A histidine stands at the edge of a row of leucine and isoleucine side chains on this target, a bacterial STAS/SEC14 domain-containing protein, offering a polar ring beside a greasy helical surface.

Target sequence: MLGKLLLALYYSLKNNKFVKTENIMPTVQVKSNIELGLDEILNGISQLDTPELEQFLEQVSRLLARRKAQNLSKREAELLVRINQGIEAQKAERYRQLTDKLNEERITPEEHQELLSLIGHIETKDGERLEALIELAGLRRLALNELMGQLGLTPPGDAQN

Starting minibinder, 91 residues: MAEEFEEAFETVEKILAELVKKGDLKAARRLLKIATRLFRRIFQRLIDDSDDDDDNNLATVVDFIFQMRLKRLFVLAEYEIIQKKKKKKKK

Predicted structure:
């Protein structure tokens, strides 16, 4: 194992003779605050020769591709958040309780109206989740049932719990 | 595609209406299980017959809509049967 002395010797040899980094002198860069309109930029671009113009277009294309990739990844994350949002746990438990009361023939008229209202709320929430699943399936180029299988979801109507 | 689901739903509705008249809660609950399976089989056949992802997506949406309609229909029907039973006991 090399000690501190050997490491210092290594750095001394590296800096003095055998390995050179490019001699980029640190400078204070003074950035001019020049405001350029689009017309001025286009005029400047029109003055480039063909190789310079192609280089510029390549750099702009690369910038645009990177922005599109970042936006796509962000949108997928947003859609996954929406898909993982379920009905409020308190409402899901109440739905189960009221369903049990209906099955046991002990539901009141008020509880029956509450059960119908919860079914409507569940329908709305499941519809919103389905919309997000459809958009995500499109972004990933999957059929909806394939995406749901990858996420471990079941189609509505299969779950009896 | 939605037409086959609608025909099946109307058939279930007609049978359920007769069960509500009879007050037969057990038969109504059996009909719910049968109808749920029927709609699932219609959905699965439409998926199996289709090579197009857009048709598969549409079938999934239509199946979701009709499963929710089925749940609402039976909650209404079972409650009606239960109320008829309470009326008979109360006189």
């Amino acid at each position: 194992m090399l000690g501190k002395l050997l490491l210092a010797l290594y750095y001394s040899l590296k800096n003095n003779k055998f390995v050179k980094t490019e001699n980029i002198m640190p400078t204070v860069q003074v950035k001019s605050n020049i405001e350029l309109g689009l017309d001025e930029i286009l005029n400047g671009i029109s003055q480039l020769d063909t190789p310079e113009l192609e280089q510029f277009l390549e750099q702009v294309s690369r910038l645009l591709a990177r922005r599109k990739a970042q936006n796509l990844s962000k949108r997928e994350a947003e859609l996954l958040v929406r898909i993982n949002q379920g009905i409020e746990a308190q409402k899901a438990e109440r739905y189960r309780q009221l369903t049990d009361k209906l099955n046991e023939e002990r539901i009141t008229p008020e509880e029956h109206q509450e059960l119908l209202s919860l079914i409507g709320h569940i329908e709305t929430k499941d519809g919103e989740r389905l919309e997000a699943l459809i958009e995500l399936a499109g972004l990933r180029r999957l059929a909806l049932n394939e995406l749901m299988g990858q996420l471990g979801l079941t189609p509505p109507g299969d779950a009896q719990n | 595609m939605a037409e086959e689901f609608e025909e099946a739903f109307e058939t279930v509705e007609k049978i359920l209406a007769e069960l509500v008249k009879k007050g037969d809660l057990k038969a109504a609950r059996r009909l719910l299980k049968i109808a749920t399976r029927l709609f699932r089989r219609i959905f699965q056949r439409l998926i199996d017959d289709s090579d197009d992802d857009d048709d598969n997506n549409l079938a999934t949406v239509v199946d979701f809509i009709f499963q929710m309609r089925l749940k609402r229909l039976f909650v209404l029907a079972e409650y009606e049967i239960i109320q008829k039973k309470k009326k008979k006991k109360k006189k």

Each change was judged by modelling the interface, so all structures and outcomes here were computed, not measured. Substitutions were always made in the binder, on the best design so far, and the contact partners named for them belong to the target.

The first design combined Arg29Phe and Asp53Lys. Arg29, on the binder's second helix, had hydrogen-bonded to the backbone of Leu102 and Asn103, while Asp53, on the third, had rested against Ala143. The design was predicted to bind worse. Lys53 reached the backbone of Arg141, but Phe29 only grazed Asn103. A phenyl ring cannot donate arginine's hydrogen bonds, which may have outweighed that gain.

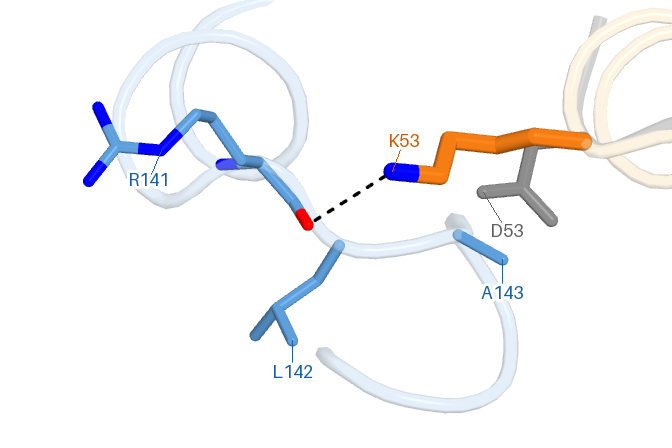
Asp53Lys beside target Arg141, Leu142 and Ala143, with the old side chain gray, the new one orange and target residues blue. Throughout, dashed lines are the polar contacts of just the one model drawn; the text goes by what most predictions agree on, which may be fewer bonds.

Arg29Lys kept the charge of that hydrogen-bonding arginine, and Gln67Val shortened a third-helix residue lying against Gly157. Computed binding went down. Both new side chains made only faint contact, and the binder shifted. Charge alone apparently did not preserve arginine's bonds, although valine's shorter reach could also explain the result.

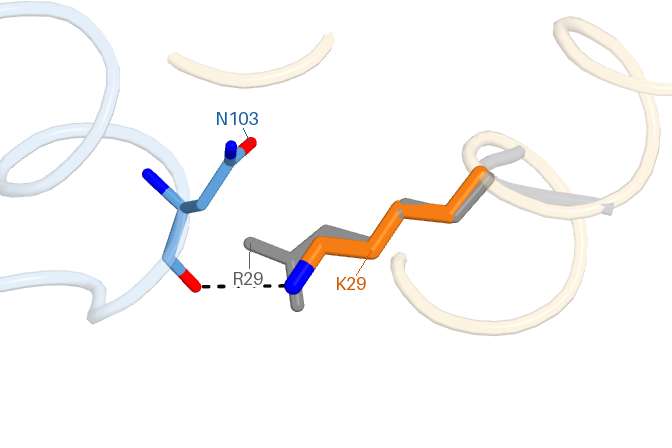
Arg29Lys near target Asn103, with the old binder laid onto the new pose.

Arg29Leu and Asp53Glu were tried with Leu76Ile and Tyr79Arg. Farther along the third helix, Leu76 had touched Leu116, and Tyr79 had sat among Ile107, Pro109 and His112. This design was predicted to bind far worse, and the model could not place it reliably. Arginine may have suited the tyrosine's largely nonpolar niche poorly, but any of the substitutions could have contributed.

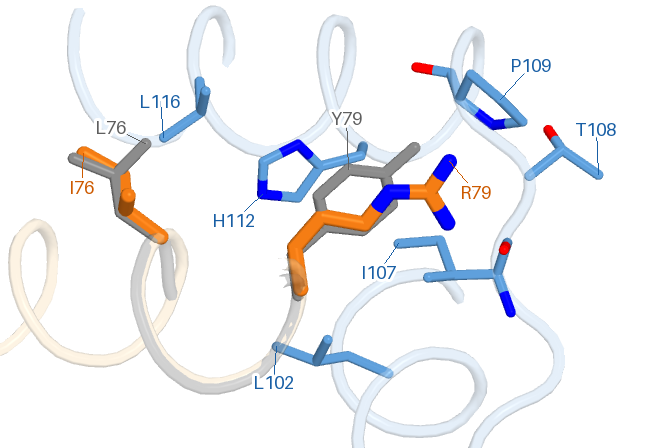
Tyr79Arg and Leu76Ile overlaid on the earlier pose, near target Ile107, Pro109, His112 and Leu116.

Asn57Thr, Val61Leu, Val75Asn and Tyr79Ser all altered the third helix. Asn57 had hydrogen-bonded to the Leu144 backbone, Val61 had brushed Leu130 and Ile134, and Val75, a helical turn before the tyrosine, had nestled against Leu102, Leu115, Leu116 and Ile119. Computed binding fell steeply, leaving no dependable arrangement. Burying a polar amide among such greasy partners is usually costly, and serine would cover little of the tyrosine's site.

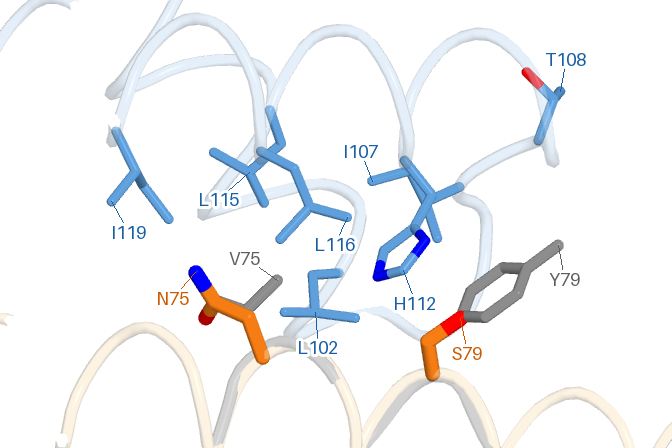
Val75Asn and Tyr79Ser overlaid on the earlier pose, near target Leu102, His112, Leu115 and Ile119.

Thr60Leu and Glu78Trp enlarged residues that had leaned on Leu144 and Leu102, respectively. The pair was predicted to be very harmful, and the complex became uncertain. Hydrophobic side chains often suit leucine partners, but these may have been too bulky for the available space.

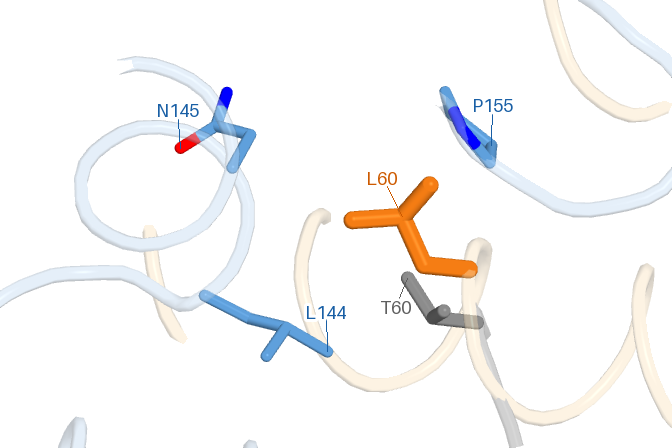
Thr60Leu beside target Leu144, Asn145 and Pro155.

Val75Ala trimmed the valine facing the leucine cluster, while Tyr79Phe took the hydroxyl off the ring beside His112. Binding was predicted to be much weaker, with no convincing placement. Alanine probably left a gap in the packing, though a role for the hydroxyl could not be excluded.

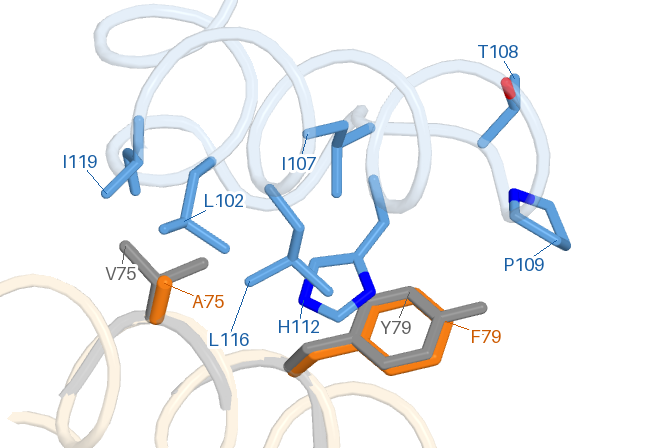
Tyr79Phe and Val75Ala overlaid on the earlier pose, near target Leu102, Pro109, His112 and Ile119.

Leu25Trp enlarged a second-helix residue touching Glu105. With it came Phe64Gly, where the ring had spanned Asp126, Gly127, Leu130 and Pro156. Computed binding dropped sharply, and the model settled on no clear complex. Glycine both strips away packing surface and loosens a helix, making it the likelier cause.

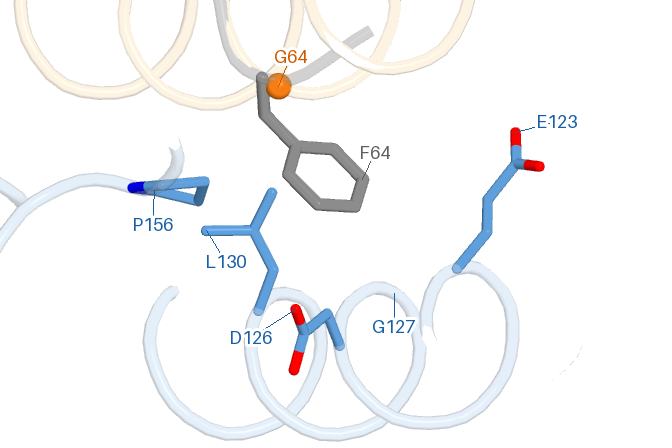
Phe64Gly overlaid on the earlier pose, near target Asp126, Gly127, Leu130 and Pro156.

The next design paired Arg29Leu, at the contact with Leu102 and Asn103, with Arg40Val, where the arginine had formed a salt bridge to Asp158. It was predicted to bind far worse and had no trustworthy pose. Neither replacement could supply hydrogen bonds or positive charge, a plausible handicap against this acidic site.

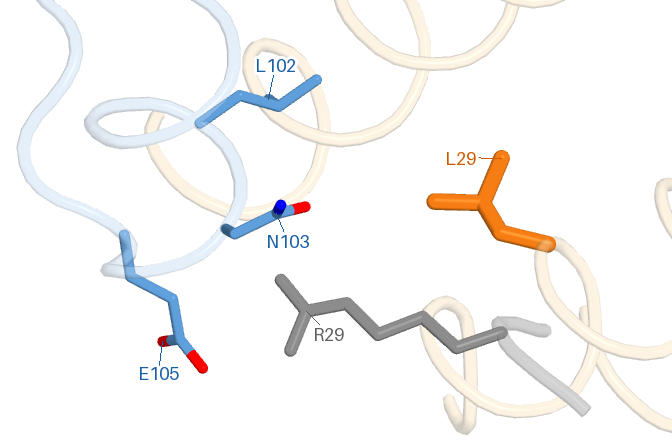
Arg29Leu overlaid on the earlier pose, near target Leu102, Asn103 and Glu105.

Leu76Thr and Tyr79Arg changed the neighbors that had covered Leu116 and the niche by Pro109. Together they were predicted to be strongly harmful, and the binder's position was unresolved. The flexible, charged arginine again may have been a poor stand-in for a flat ring, with threonine's share unknown.

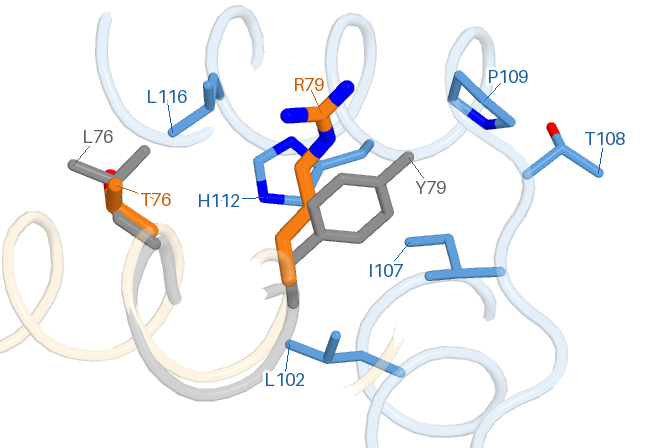
Tyr79Arg and Leu76Thr beside target Ile107, Pro109, His112 and Leu116.

Tyr79Ala removed that ring, and Ile82Gln replaced a residue a turn later that had pressed against Glu105. Computed binding went far down, without a reliable structure to inspect. A methyl group could hardly have filled the space between the target's Pro109 and His112.

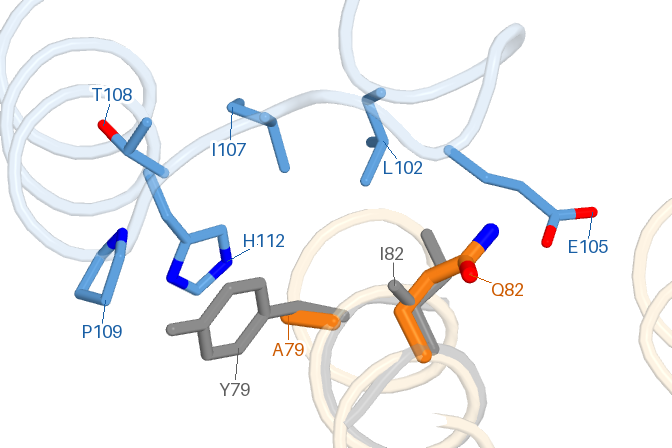
Ile82Gln and Tyr79Ala overlaid on the earlier pose, near target Glu105, Ile107, Pro109 and His112.

Leu25Arg put a positive charge where leucine had met Glu105, and Tyr79Ser shrank the residue beside His112. The model predicted much worse binding and gave no firm placement. Any attraction to the glutamate seemingly failed to make up for the missing ring. The starting design remained the best so far.

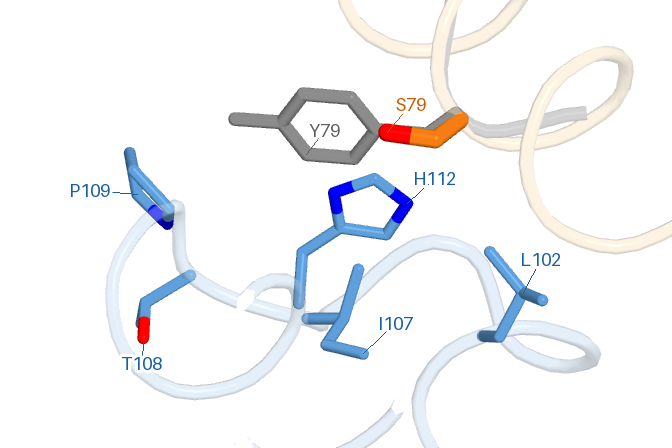
Tyr79Ser overlaid on the earlier pose, near target Ile107, Pro109 and His112.

Leu25Phe and Asp63Tyr introduced rings where leucine had touched Glu105 and a third-helix aspartate had scarcely reached Pro156. This design was predicted to bind better, and both substitutions were kept. Phe25 covered Asn103 as well as Glu105, while Tyr63 lay against Pro156 and hydrogen-bonded to its backbone. Aromatic rings pack well on proline, and removing a negative charge near the acidic loop may also have helped. The binder's Arg29 lost its bond to Leu102, so that bond was evidently dispensable here.

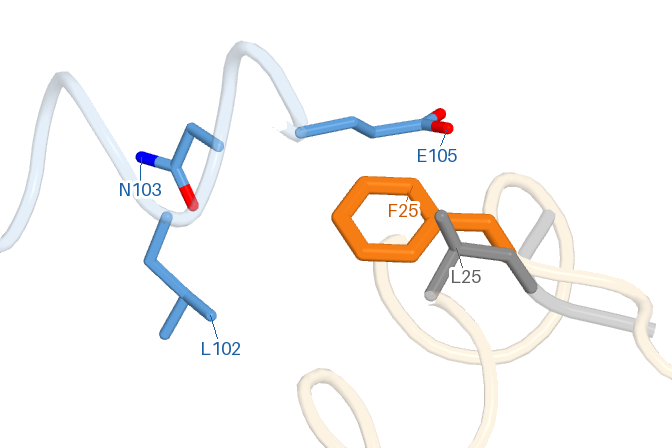
Leu25Phe beside target Leu102, Asn103 and Glu105.

Asn56Lys and Lys71Arg followed, both on the third helix. Asn56 had skimmed Ala143 and Asn145, and Lys71 had hydrogen-bonded to Tyr95. Computed binding went up, making this the best design so far. Lys56 lay along Ala143 and formed a salt bridge with Glu146, and Arg71 packed against Ile119. Long basic side chains can provide both packing and charge, which perhaps offset the loss of the binder's Tyr63 hydrogen bond.

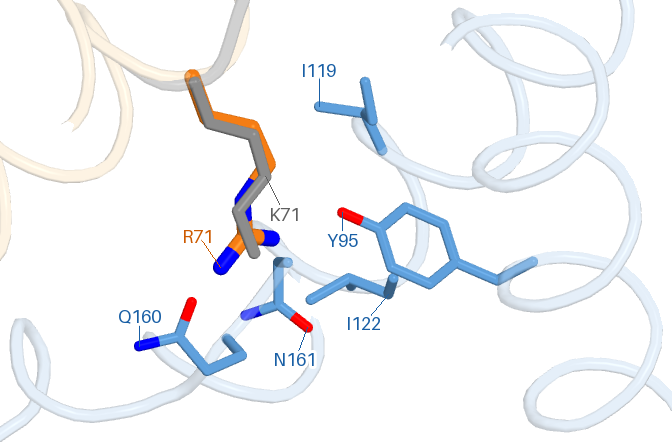
Lys71Arg near target Tyr95, Ile119 and Ile122.

Ile47Leu reshaped a second-helix contact with Asn145, while Glu78Ala shortened the residue against Leu102. The pair was predicted to be helpful and was carried forward. Both residues kept their partners, the binder's Phe74 joined in on Leu102, and its Tyr63 regained the bond to Pro156. Alanine may have relieved crowding and removed a charge from a greasy spot, consistent with the earlier result for tryptophan. Both new residues also favor helices.

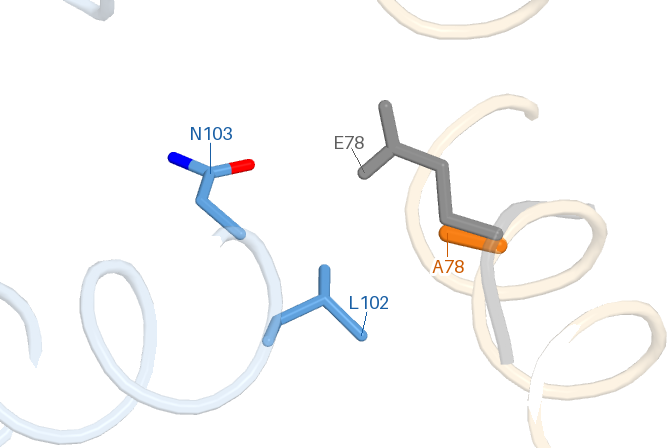
Glu78Ala beside target Leu102 and Asn103.

Phe64Pro replaced a ring that by then touched Leu130, Met148, Pro155 and Pro156, and Leu76Phe enlarged the contact with Leu116. The design was predicted to bind far worse. Phe76 still met Leu116, but Pro64 merely brushed Asp126, and the binder shifted, losing contacts with Ala143, Asn145 and Gly157. Like glycine, proline probably both vacated the ring's site and disturbed the helix.

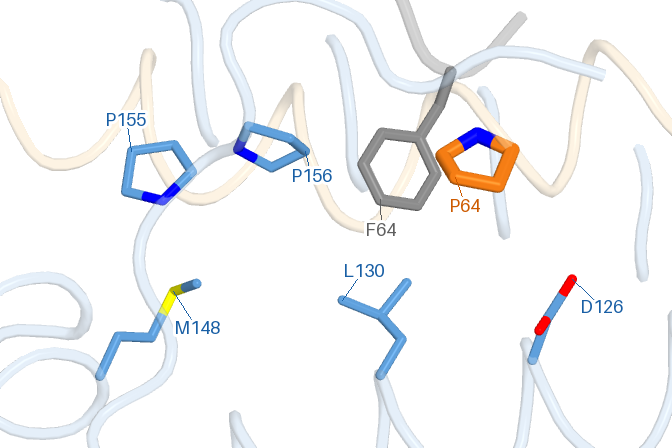
Phe64Pro near target Asp126, Leu130, Met148, Pro155 and Pro156.

Leu32Ile changed a second-helix residue in faint contact with Asn161, and Gln67Met one that now rested on Pro156. Computed binding stayed about level, and neither was kept. Ile32 had no lasting partner, while Met67 lay against Gly157. Exchanging one modest loop contact for another apparently gained nothing.

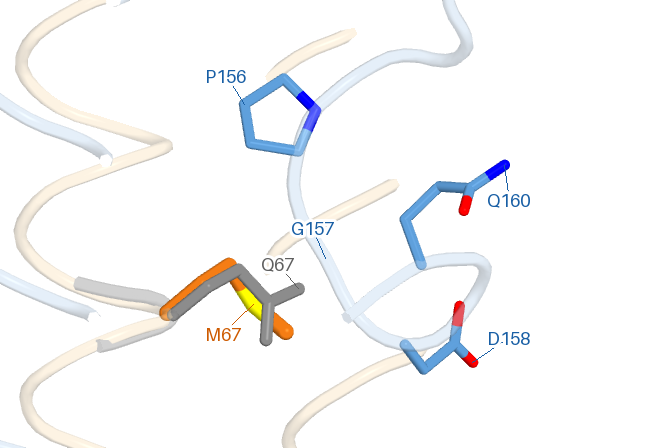
Gln67Met beside target Pro156, Gly157, Asp158 and Gln160.

Phe43Tyr, Met68Gln, Leu76Asp and Ile82Thr each added polarity. Phe43, on the second helix, had touched Pro155, Met68 had met Glu123 and Asp126, Leu76 had covered Leu116, and Ile82 had leaned on Glu105. The combination was predicted to bind better and was retained. Asp76 hydrogen-bonded to His112, Gln68 and Thr82 stayed against their glutamates, and Tyr43 only grazed Asn145. Polar side chains plausibly suited these polar partners, though none could be credited alone. Since position 76 could give up its leucine here, the earlier losses involving it more likely came from the accompanying substitutions.

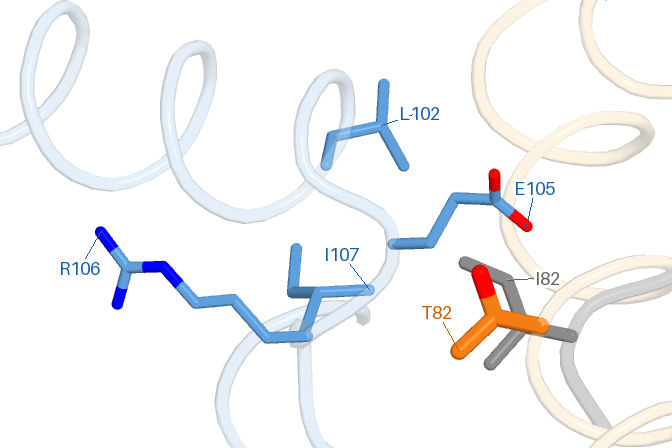
Ile82Thr near target Leu102, Glu105, Arg106 and Ile107.

That design was the best overall, with a confidently modelled interface and far better predicted binding than the start. It carried Leu25Phe, Phe43Tyr, Ile47Leu, Asn56Lys, Asp63Tyr, Met68Gln, Lys71Arg, Leu76Asp, Glu78Ala and Ile82Thr.

Final sequence: MAEEFEEAFETVEKILAELVKKGDFKAARRLLKIATRLFRRIYQRLLDDSDDDDDKNLATVVYFIFQQRLRRLFVDAAYEITQKKKKKKKK

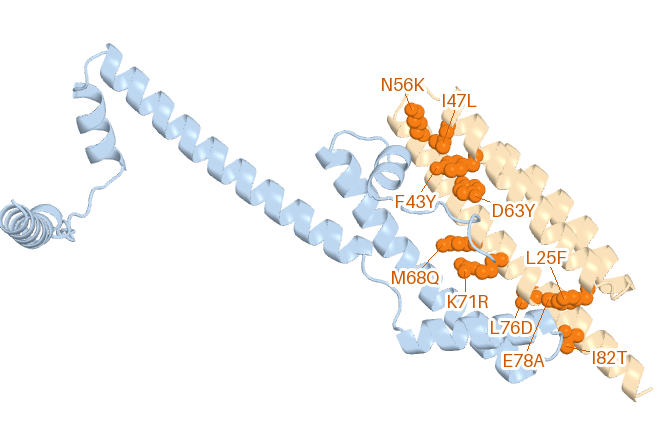
The whole final complex, with the target pale blue, the binder pale orange and side chains that differ from the start as orange spheres.

For this target, the predictions favored a long binder helix with well-fitted hydrophobic anchors: Phe64 against Leu130 and Pro156, Val75 against Leu102, Leu115 and Ile119, and Tyr79 against Pro109 and His112. Every design that altered one of these fared far worse, although always alongside other substitutions. Around them, the favored designs had rings at binder positions 25 and 63 to cover target loops, a small residue at 78, and the original Thr60 and Asn57 against the target's Leu144.

At the polar margins, the predictions favored complementary side chains. The binder's Arg40, Lys56, Arg72 and Lys85 paired with the target's Asp158, Glu146, Glu123 and Glu105, respectively, and its Asp76 accepted a hydrogen bond from His112. They argued against shrinking the anchors or giving them charge, putting glycine or proline at 64, adding bulk at 60 and 78 together, and, more tentatively, replacing Arg29.